Binder design against a DUF736 family protein from Stappiaceae

Target sequence: MLANILHFENETLIGSKATGTIATLDWDLTIEAEPVTSDNDKAPTHRLYGRSPAGHRIDCGAIWKNTSRETGKPYLSLDIPTRNFKANLGQAAGQDDPAVQAIIPWN

Starting minibinder: SEPPLFSQDEMIRLLRLFARAGVKDEEDARDLAGEIAQAFAKGESEAELHEYNRLINKYLAKYRAAQQ

The two are predicted to dock like this:
Amino acid sequence: MLANILHFENETLIGSKATGTIATLDWDLTIEAEPVTSDNDKAPTHRLYGRSPAGHRIDCGAIWKNTSRETGKPYLSLDIPTRNFKANLGQAAGQDDPAVQAIIPWN
Amino acid sequence: SEPPLFSQDEMIRLLRLFARAGVKDEEDARDLAGEIAQAFAKGESEAELHEYNRLINKYLAKYRAAQQ
């Protein structure tokens, strides 16, 4: 499994479950992204869950739909606040499938 | 003539650099990085990617001028 890739169940992304991994120099995390159903447009599109060393499912972050302030164009971001990890979603190397998204670290 | 296209990774690395140097507001740089990443993921037209490339080169010129 390649690091810093999310595999969404379908090309829509929002409303679709995803699984993947995040790898940094200091830590690795296998994540599950569960879609959020909400009328609140400020809610995240997904909640992220990792696993504790004993295997407990732990809420660790979120995926957000953003609107660029300068252009109004949408994009998806991902954060894990307890790790101070911020990323954007984008093209995975060698992939034409929109359901496969790279996790591109920002900070 | 159009400068050669930077890759997705190169554009985003440059935007991080511009933000750290104060040449571009960090939140605006992150927005632009997100737009660019989405454009590559969608397979947007070569013309649209070149518009982003021109913006990157604009800020690169500002960054280089600030280093002098």

The site spans target strands carrying Ser68, Lys73, Tyr75, Asn88 and Ile104, and loops carrying Arg69, Glu70, Thr71, Gln91 and Trp106. The 68-residue binder meets it mainly through helix 2, with support from helix 1. All structures and binding effects described here are computed, not measured. Each step edits the incumbent, the best binder so far, and edits carry forward only where stated.

Step 1. E26P with A37N sharply reduces predicted target engagement relative to the incumbent. Binder Glu26 hydrogen-bonds to target Trp106, and binder Ala37 grazes target Leu89 to Gln91, but the variant cannot be placed reliably. Proline cannot make that hydrogen bond, and asparagine may crowd the target strand.

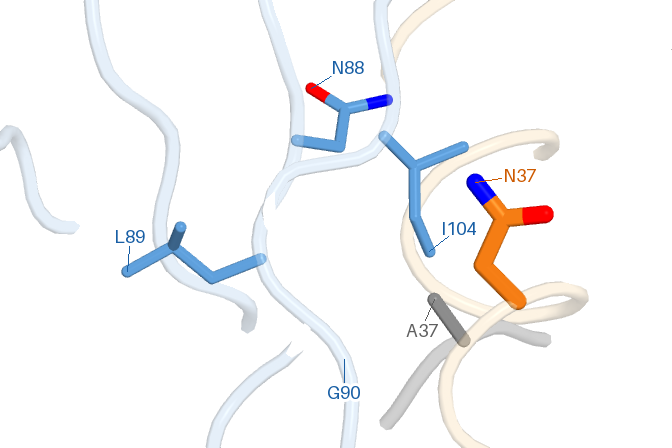
A37N near target Asn88, Leu89, Gly90 and Ile104, with the old side chain gray, the new one orange and the target blue. Here and below, any dashes link polar atoms that lie close in one sampled model; a bond that most other predictions lack is treated as absent in the text.

Step 2. In the E27P, Q38K variant, the modelled interaction is greatly weakened. Binder position 27 loses its salt bridge to target Arg69, neither new residue keeps a consistent contact, and binder Gln8, Leu15 and Arg30 also lose interactions. Proline may distort helix 2, or lysine may fit poorly.

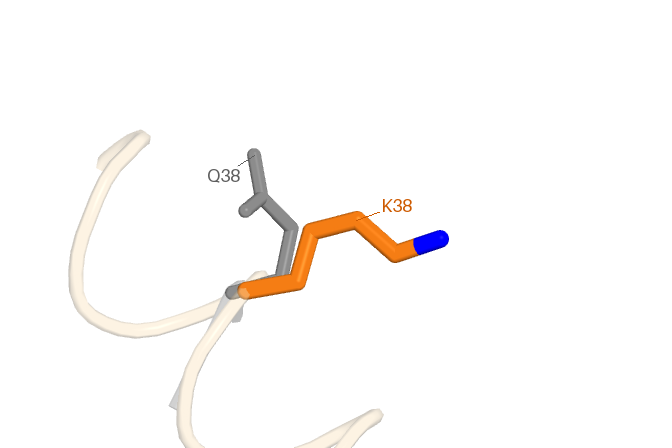
Q38K, with the old binder laid onto the new pose and no target residue close enough to draw.

Step 3. On this prediction, D25Q with Y52D would make binding much weaker. In the incumbent, loop residue Asp25 pairs with target Arg69, while binder Tyr52 only brushes target Lys73. The variant has no dependable placement. Neutralizing Asp25 removes an attraction, and replacing an aromatic ring with a charge may destabilize helix 3.

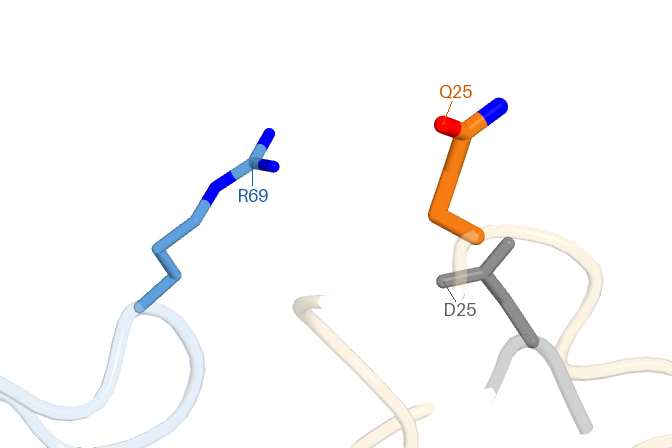
D25Q beside target Arg69.

Step 4. The interaction made by the R30K, E35I variant loses much of its predicted strength. Binder Arg30 hydrogen-bonds to target Ala87 and Asn88, and binder Glu35 to target Ser68 and Thr71. The variant's contacts are uncertain, but isoleucine has no polar group to replace the carboxylate.

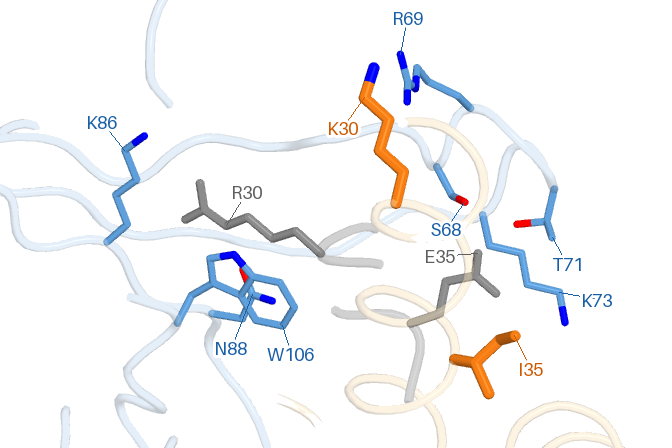
R30K and E35I laid onto the earlier pose, near target Ser68, Thr71, Asn88 and Trp106.

Step 5. Computed engagement by the R30H, D31E variant wanes steeply. Binder Asp31 normally forms a salt bridge with target Arg69 and hydrogen-bonds to its backbone and to target Tyr75. No convincing complex emerges after the edits. Glutamate keeps the charge but may overshoot these partners, while histidine may fall short of arginine's.

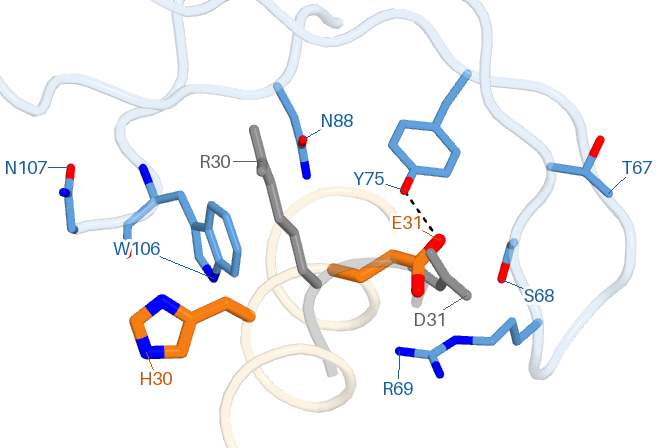
R30H and D31E near target Arg69, Tyr75, Asn88 and Trp106.

Step 6. R16K with E26R improves predicted engagement, and both edits carry forward. Binder Lys16 still rests against target Trp106 and hydrogen-bonds to the target's Pro105 backbone, though the bond to the Trp106 backbone goes. Binder position 26 trades its hydrogen bond to that tryptophan for a glancing contact. These contacts do not explain the gain.

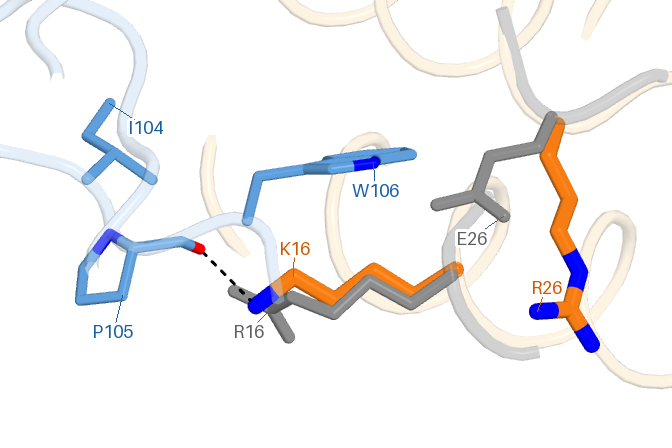
R16K and E26R near target Ile104, Pro105 and Trp106.

Step 7. In the K16Q, K24M variant, the modelled interaction is roughly preserved, and the incumbent stays. Glutamine keeps the contacts of binder Lys16, suggesting that charge is dispensable there. Methionine gives up a salt bridge to target Glu70, while binder Ile12 gains contact with target Trp106.

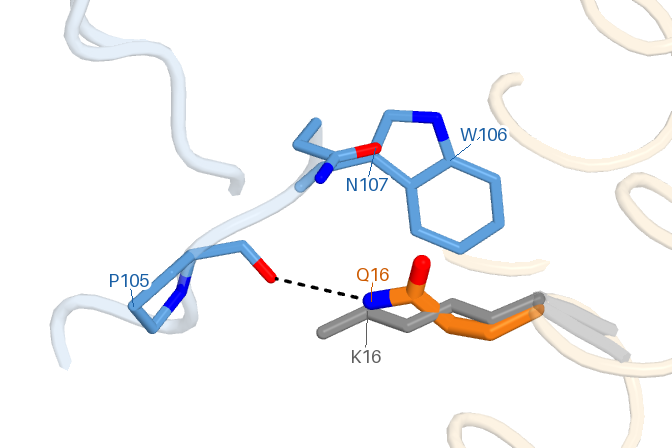
K16Q near target Pro105, Trp106 and Asn107.

Step 8. A37G with Q38E is predicted to make binding far weaker. In this incumbent, Gln38 lies against target Tyr75 and hydrogen-bonds to the target's Gln101 and Leu89 backbone. The variant's position is unresolved. Glutamate adds charge and removes a hydrogen-bond donor, and glycine may loosen the helix.

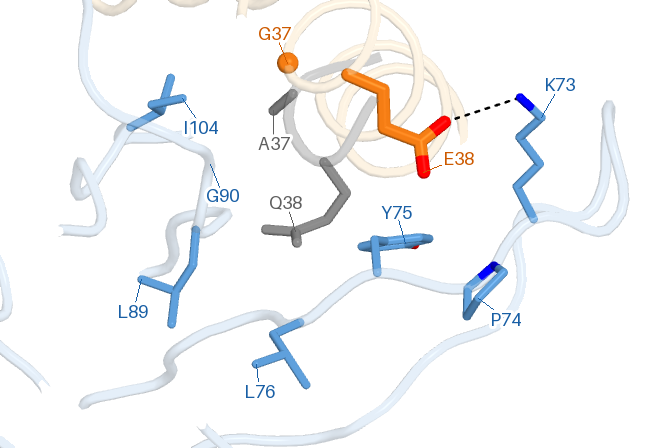
Q38E and A37G near target Tyr75, Leu89, Gly90 and Ile104.

Step 9. The interaction made by the K24R, E35K variant loses considerable computed strength. No trustworthy arrangement is found. Arginine could in principle keep the salt bridge to target Glu70, so suspicion falls on binder Lys35, which would put a positive charge beside target Lys73.

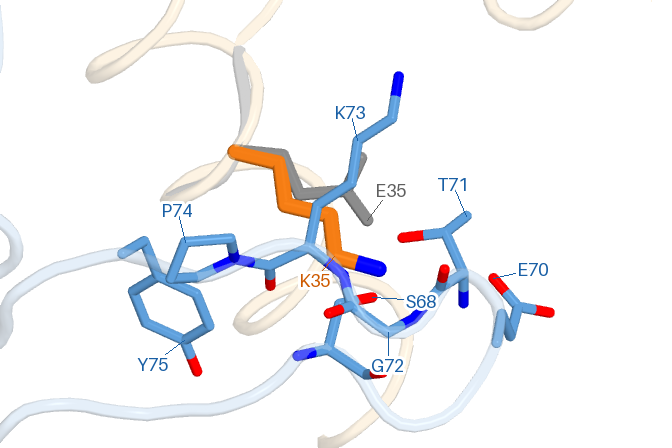
E35K laid onto the earlier pose, near target Ser68, Thr71 and Lys73.

Step 10. Expected engagement by the A33T, E35T variant falls sharply. The incumbent's Ala33 sits against target Trp106, where a branched side chain may not fit. Threonine at binder position 35 may also be too short to reach target Ser68 and Thr71. The modelled complex is too uncertain to confirm either idea.

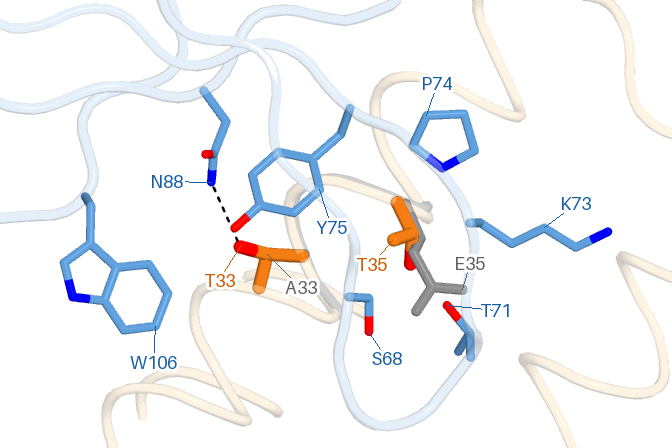
E35T and A33T near target Ser68, Thr71, Asn88 and Trp106.

Step 11. R30K with D31K greatly reduces predicted engagement. Binder Arg30 here also pairs with target Asp79, and the variant yields no reliable contacts to compare. Lysine conserves the charge at 30 but reverses it at 31, where it would probably repel target Arg69.

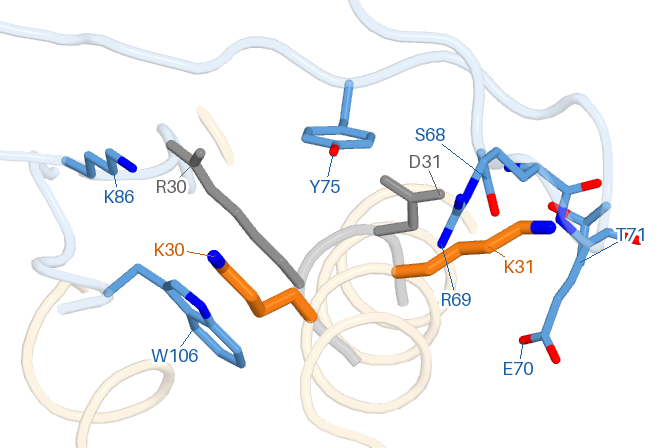
R30K and D31K laid onto the earlier pose, near target Arg69, Tyr75 and Trp106.

Step 12. In the E27D, H50R variant, the modelled interaction is strengthened, and both edits carry forward. In this incumbent, Glu27 only leans on target Arg69, whereas the shorter aspartate also forms a salt bridge. Binder position 50, in helix 3, has no lasting target contact before or after. The salt bridge is a plausible cause, though the edits are not tested separately.

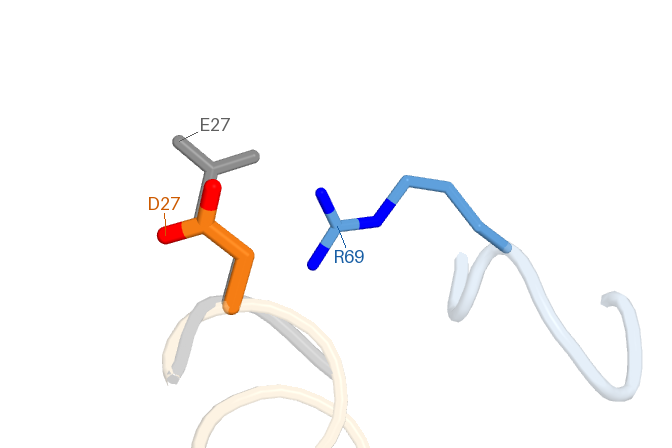
E27D beside target Arg69.

Step 13. On this prediction, D28N with A41G would make binding much weaker. Binder position 28 loses its salt bridge to target Arg69, and glycine loses alanine's packing against target Gly90 and Gln91. Binder Gln8 and Phe40 also stop packing against that glutamine, suggesting that the whole patch loosens.

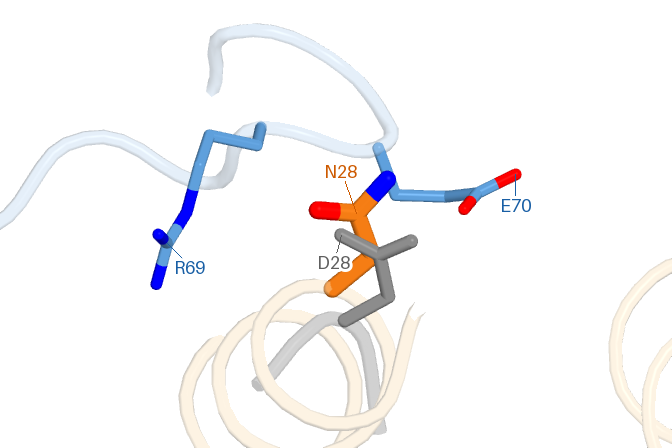
D28N beside target Arg69 and Glu70.

Step 14. The interaction made by the A33D, A41Y variant loses a great deal of predicted strength. The two binder alanines fit against target Trp106 and target Gly90 and Gln91, respectively, and the variant finds no clear fit. Aspartate may bury a charge against the tryptophan, and tyrosine may be too bulky.

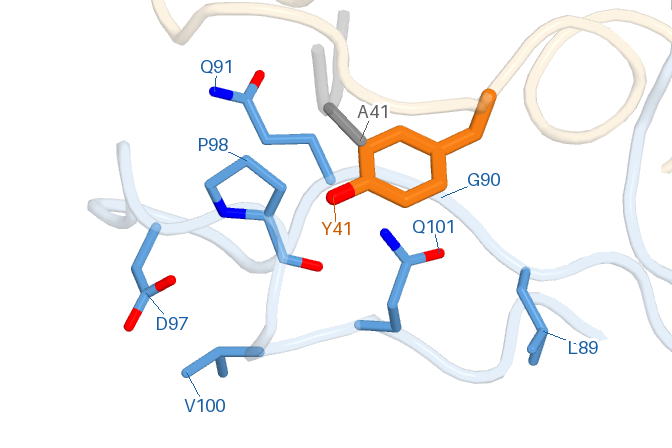
A41Y laid onto the earlier pose, near target Gly90, Gln91, Pro98 and Gln101.

Step 15. Computed engagement by the E35M, Y52R variant drops steeply. Its placement is doubtful, but methionine cannot reproduce the hydrogen bonds from binder Glu35 to target Ser68 and Thr71. Arginine may also add repulsion near target Lys73.

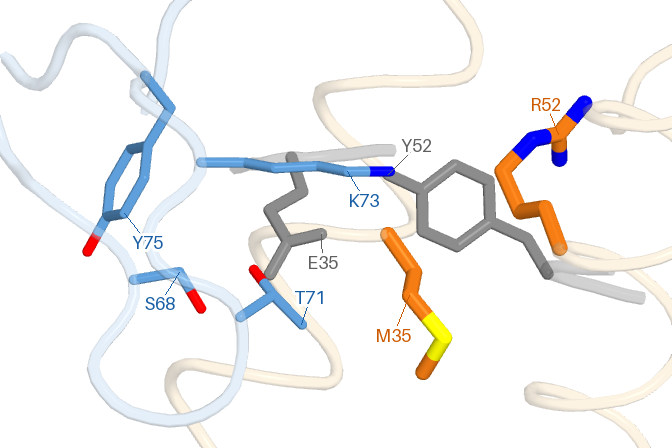
E35M and Y52R laid onto the earlier pose, near target Ser68, Thr71, Lys73 and Tyr75.

Step 16. D31N with Q38K strongly reduces predicted engagement. Asparagine resembles binder Asp31 in shape but cannot form its salt bridge to target Arg69. Lysine lacks the amide that binder Gln38 offers target Leu89 and Gln101. With no settled complex, either edit could be responsible.

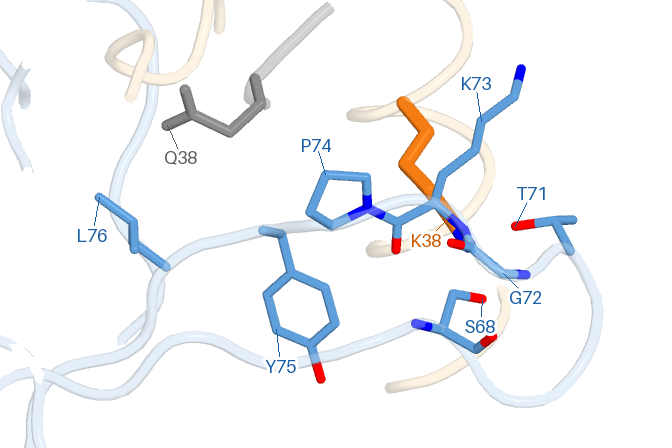
Q38K laid onto the earlier pose, near target Lys73, Pro74 and Tyr75.

Step 17. In the K24Q, R30I variant, the modelled interaction is greatly weakened. Binder Ile30 still touches target Trp106 and bonds through its backbone to target Asn88, but arginine's side-chain hydrogen bonds are gone. The binder's Lys24 salt bridge also disappears. That loss is tolerated in step 7, making R30I the likelier cause.

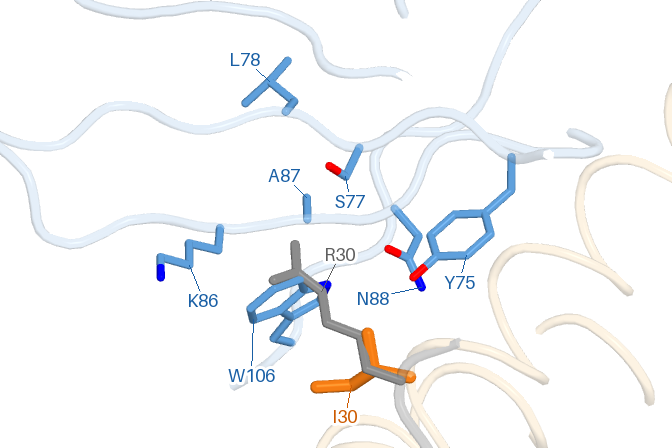
R30I near target Ala87, Asn88 and Trp106.

Step 18. On this prediction, A37G with K42Q would make binding stronger, and both edits carry forward. Binder Gly37 forms a backbone-to-backbone hydrogen bond with target Gln91, perhaps because losing the methyl group allows a closer approach. Binder Gln42 gains packing against target Pro98. The binder's Phe40 backbone also bonds to target Gln91, while binder Asp28 loses its salt bridge. A37G also appears in step 8, which points to Q38E as the liability there.

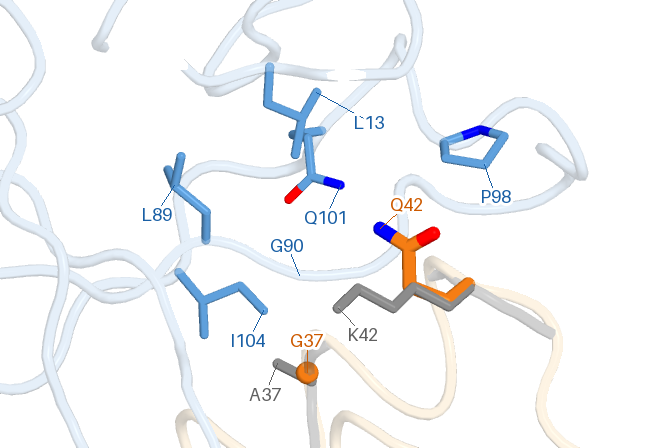
A37G and K42Q near target Leu89, Gly90, Pro98 and Gln101.

Step 19. The interaction made by the R30K, Q42N variant keeps about the predicted strength of the incumbent, which stays. Binder Lys30 retains contacts with target Asn88 and Trp106 but not Ala87, and the shorter binder Asn42 only skims target Pro98. This tolerance of lysine suggests that E35I and D31K drive the losses in steps 4 and 11, although the backgrounds differ.

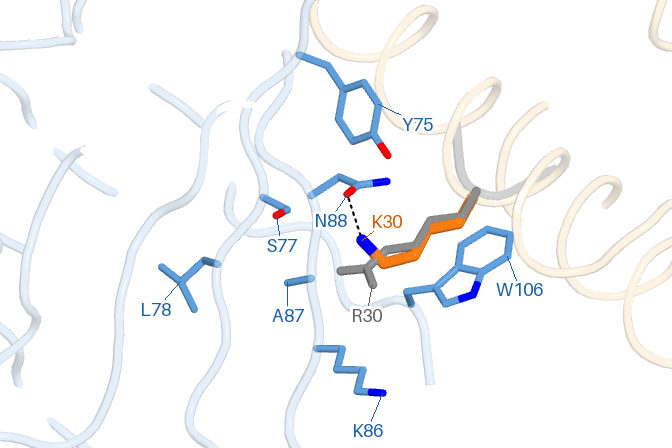
R30K near target Ala87, Asn88 and Trp106.

The best design is the one from step 18, carrying R16K, E26R, E27D, A37G, K42Q and H50R. Its interface is confidently modelled, and it is predicted to bind far better than the starting design.

Final sequence: SEPPLFSQDEMIRLLKLFARAGVKDRDDARDLAGEIGQAFAQGESEAELREYNRLINKYLAKYRAAQQ

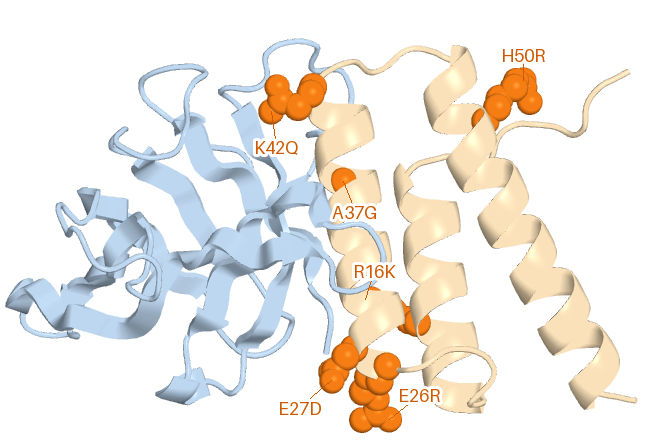
The final complex, with the target pale blue, the binder pale orange and side chains that differ from the start as orange spheres.

The predictions favor a binder whose helix 2 presents a closely matched polar face: Asp31 for target Arg69 and Tyr75, Glu35 for target Ser68, Thr71 and Lys73, and Gln38 for target Leu89 and Gln101. Binder Asp27 adds another acid beside target Arg69. Binder position 30 appears to need a long, positive hydrogen-bond donor, arginine or lysine, for target Asn88.

They also favor small binder residues where the surfaces meet closely: Ala33 against target Trp106, and Gly37 and Ala41 near target Gln91. At the edges, binder Gln42 reaches target Pro98, and a donor at binder position 16 serves the target's Pro105 backbone. The binder changes to avoid are replacing the acids at 31 and 35, putting a charge at 38, a shorter or nonpolar residue than lysine at 30, anything tried in place of alanine at 33 or 41, and proline at the start of helix 2. Because every edit comes paired with another, these single-position preferences remain inferences.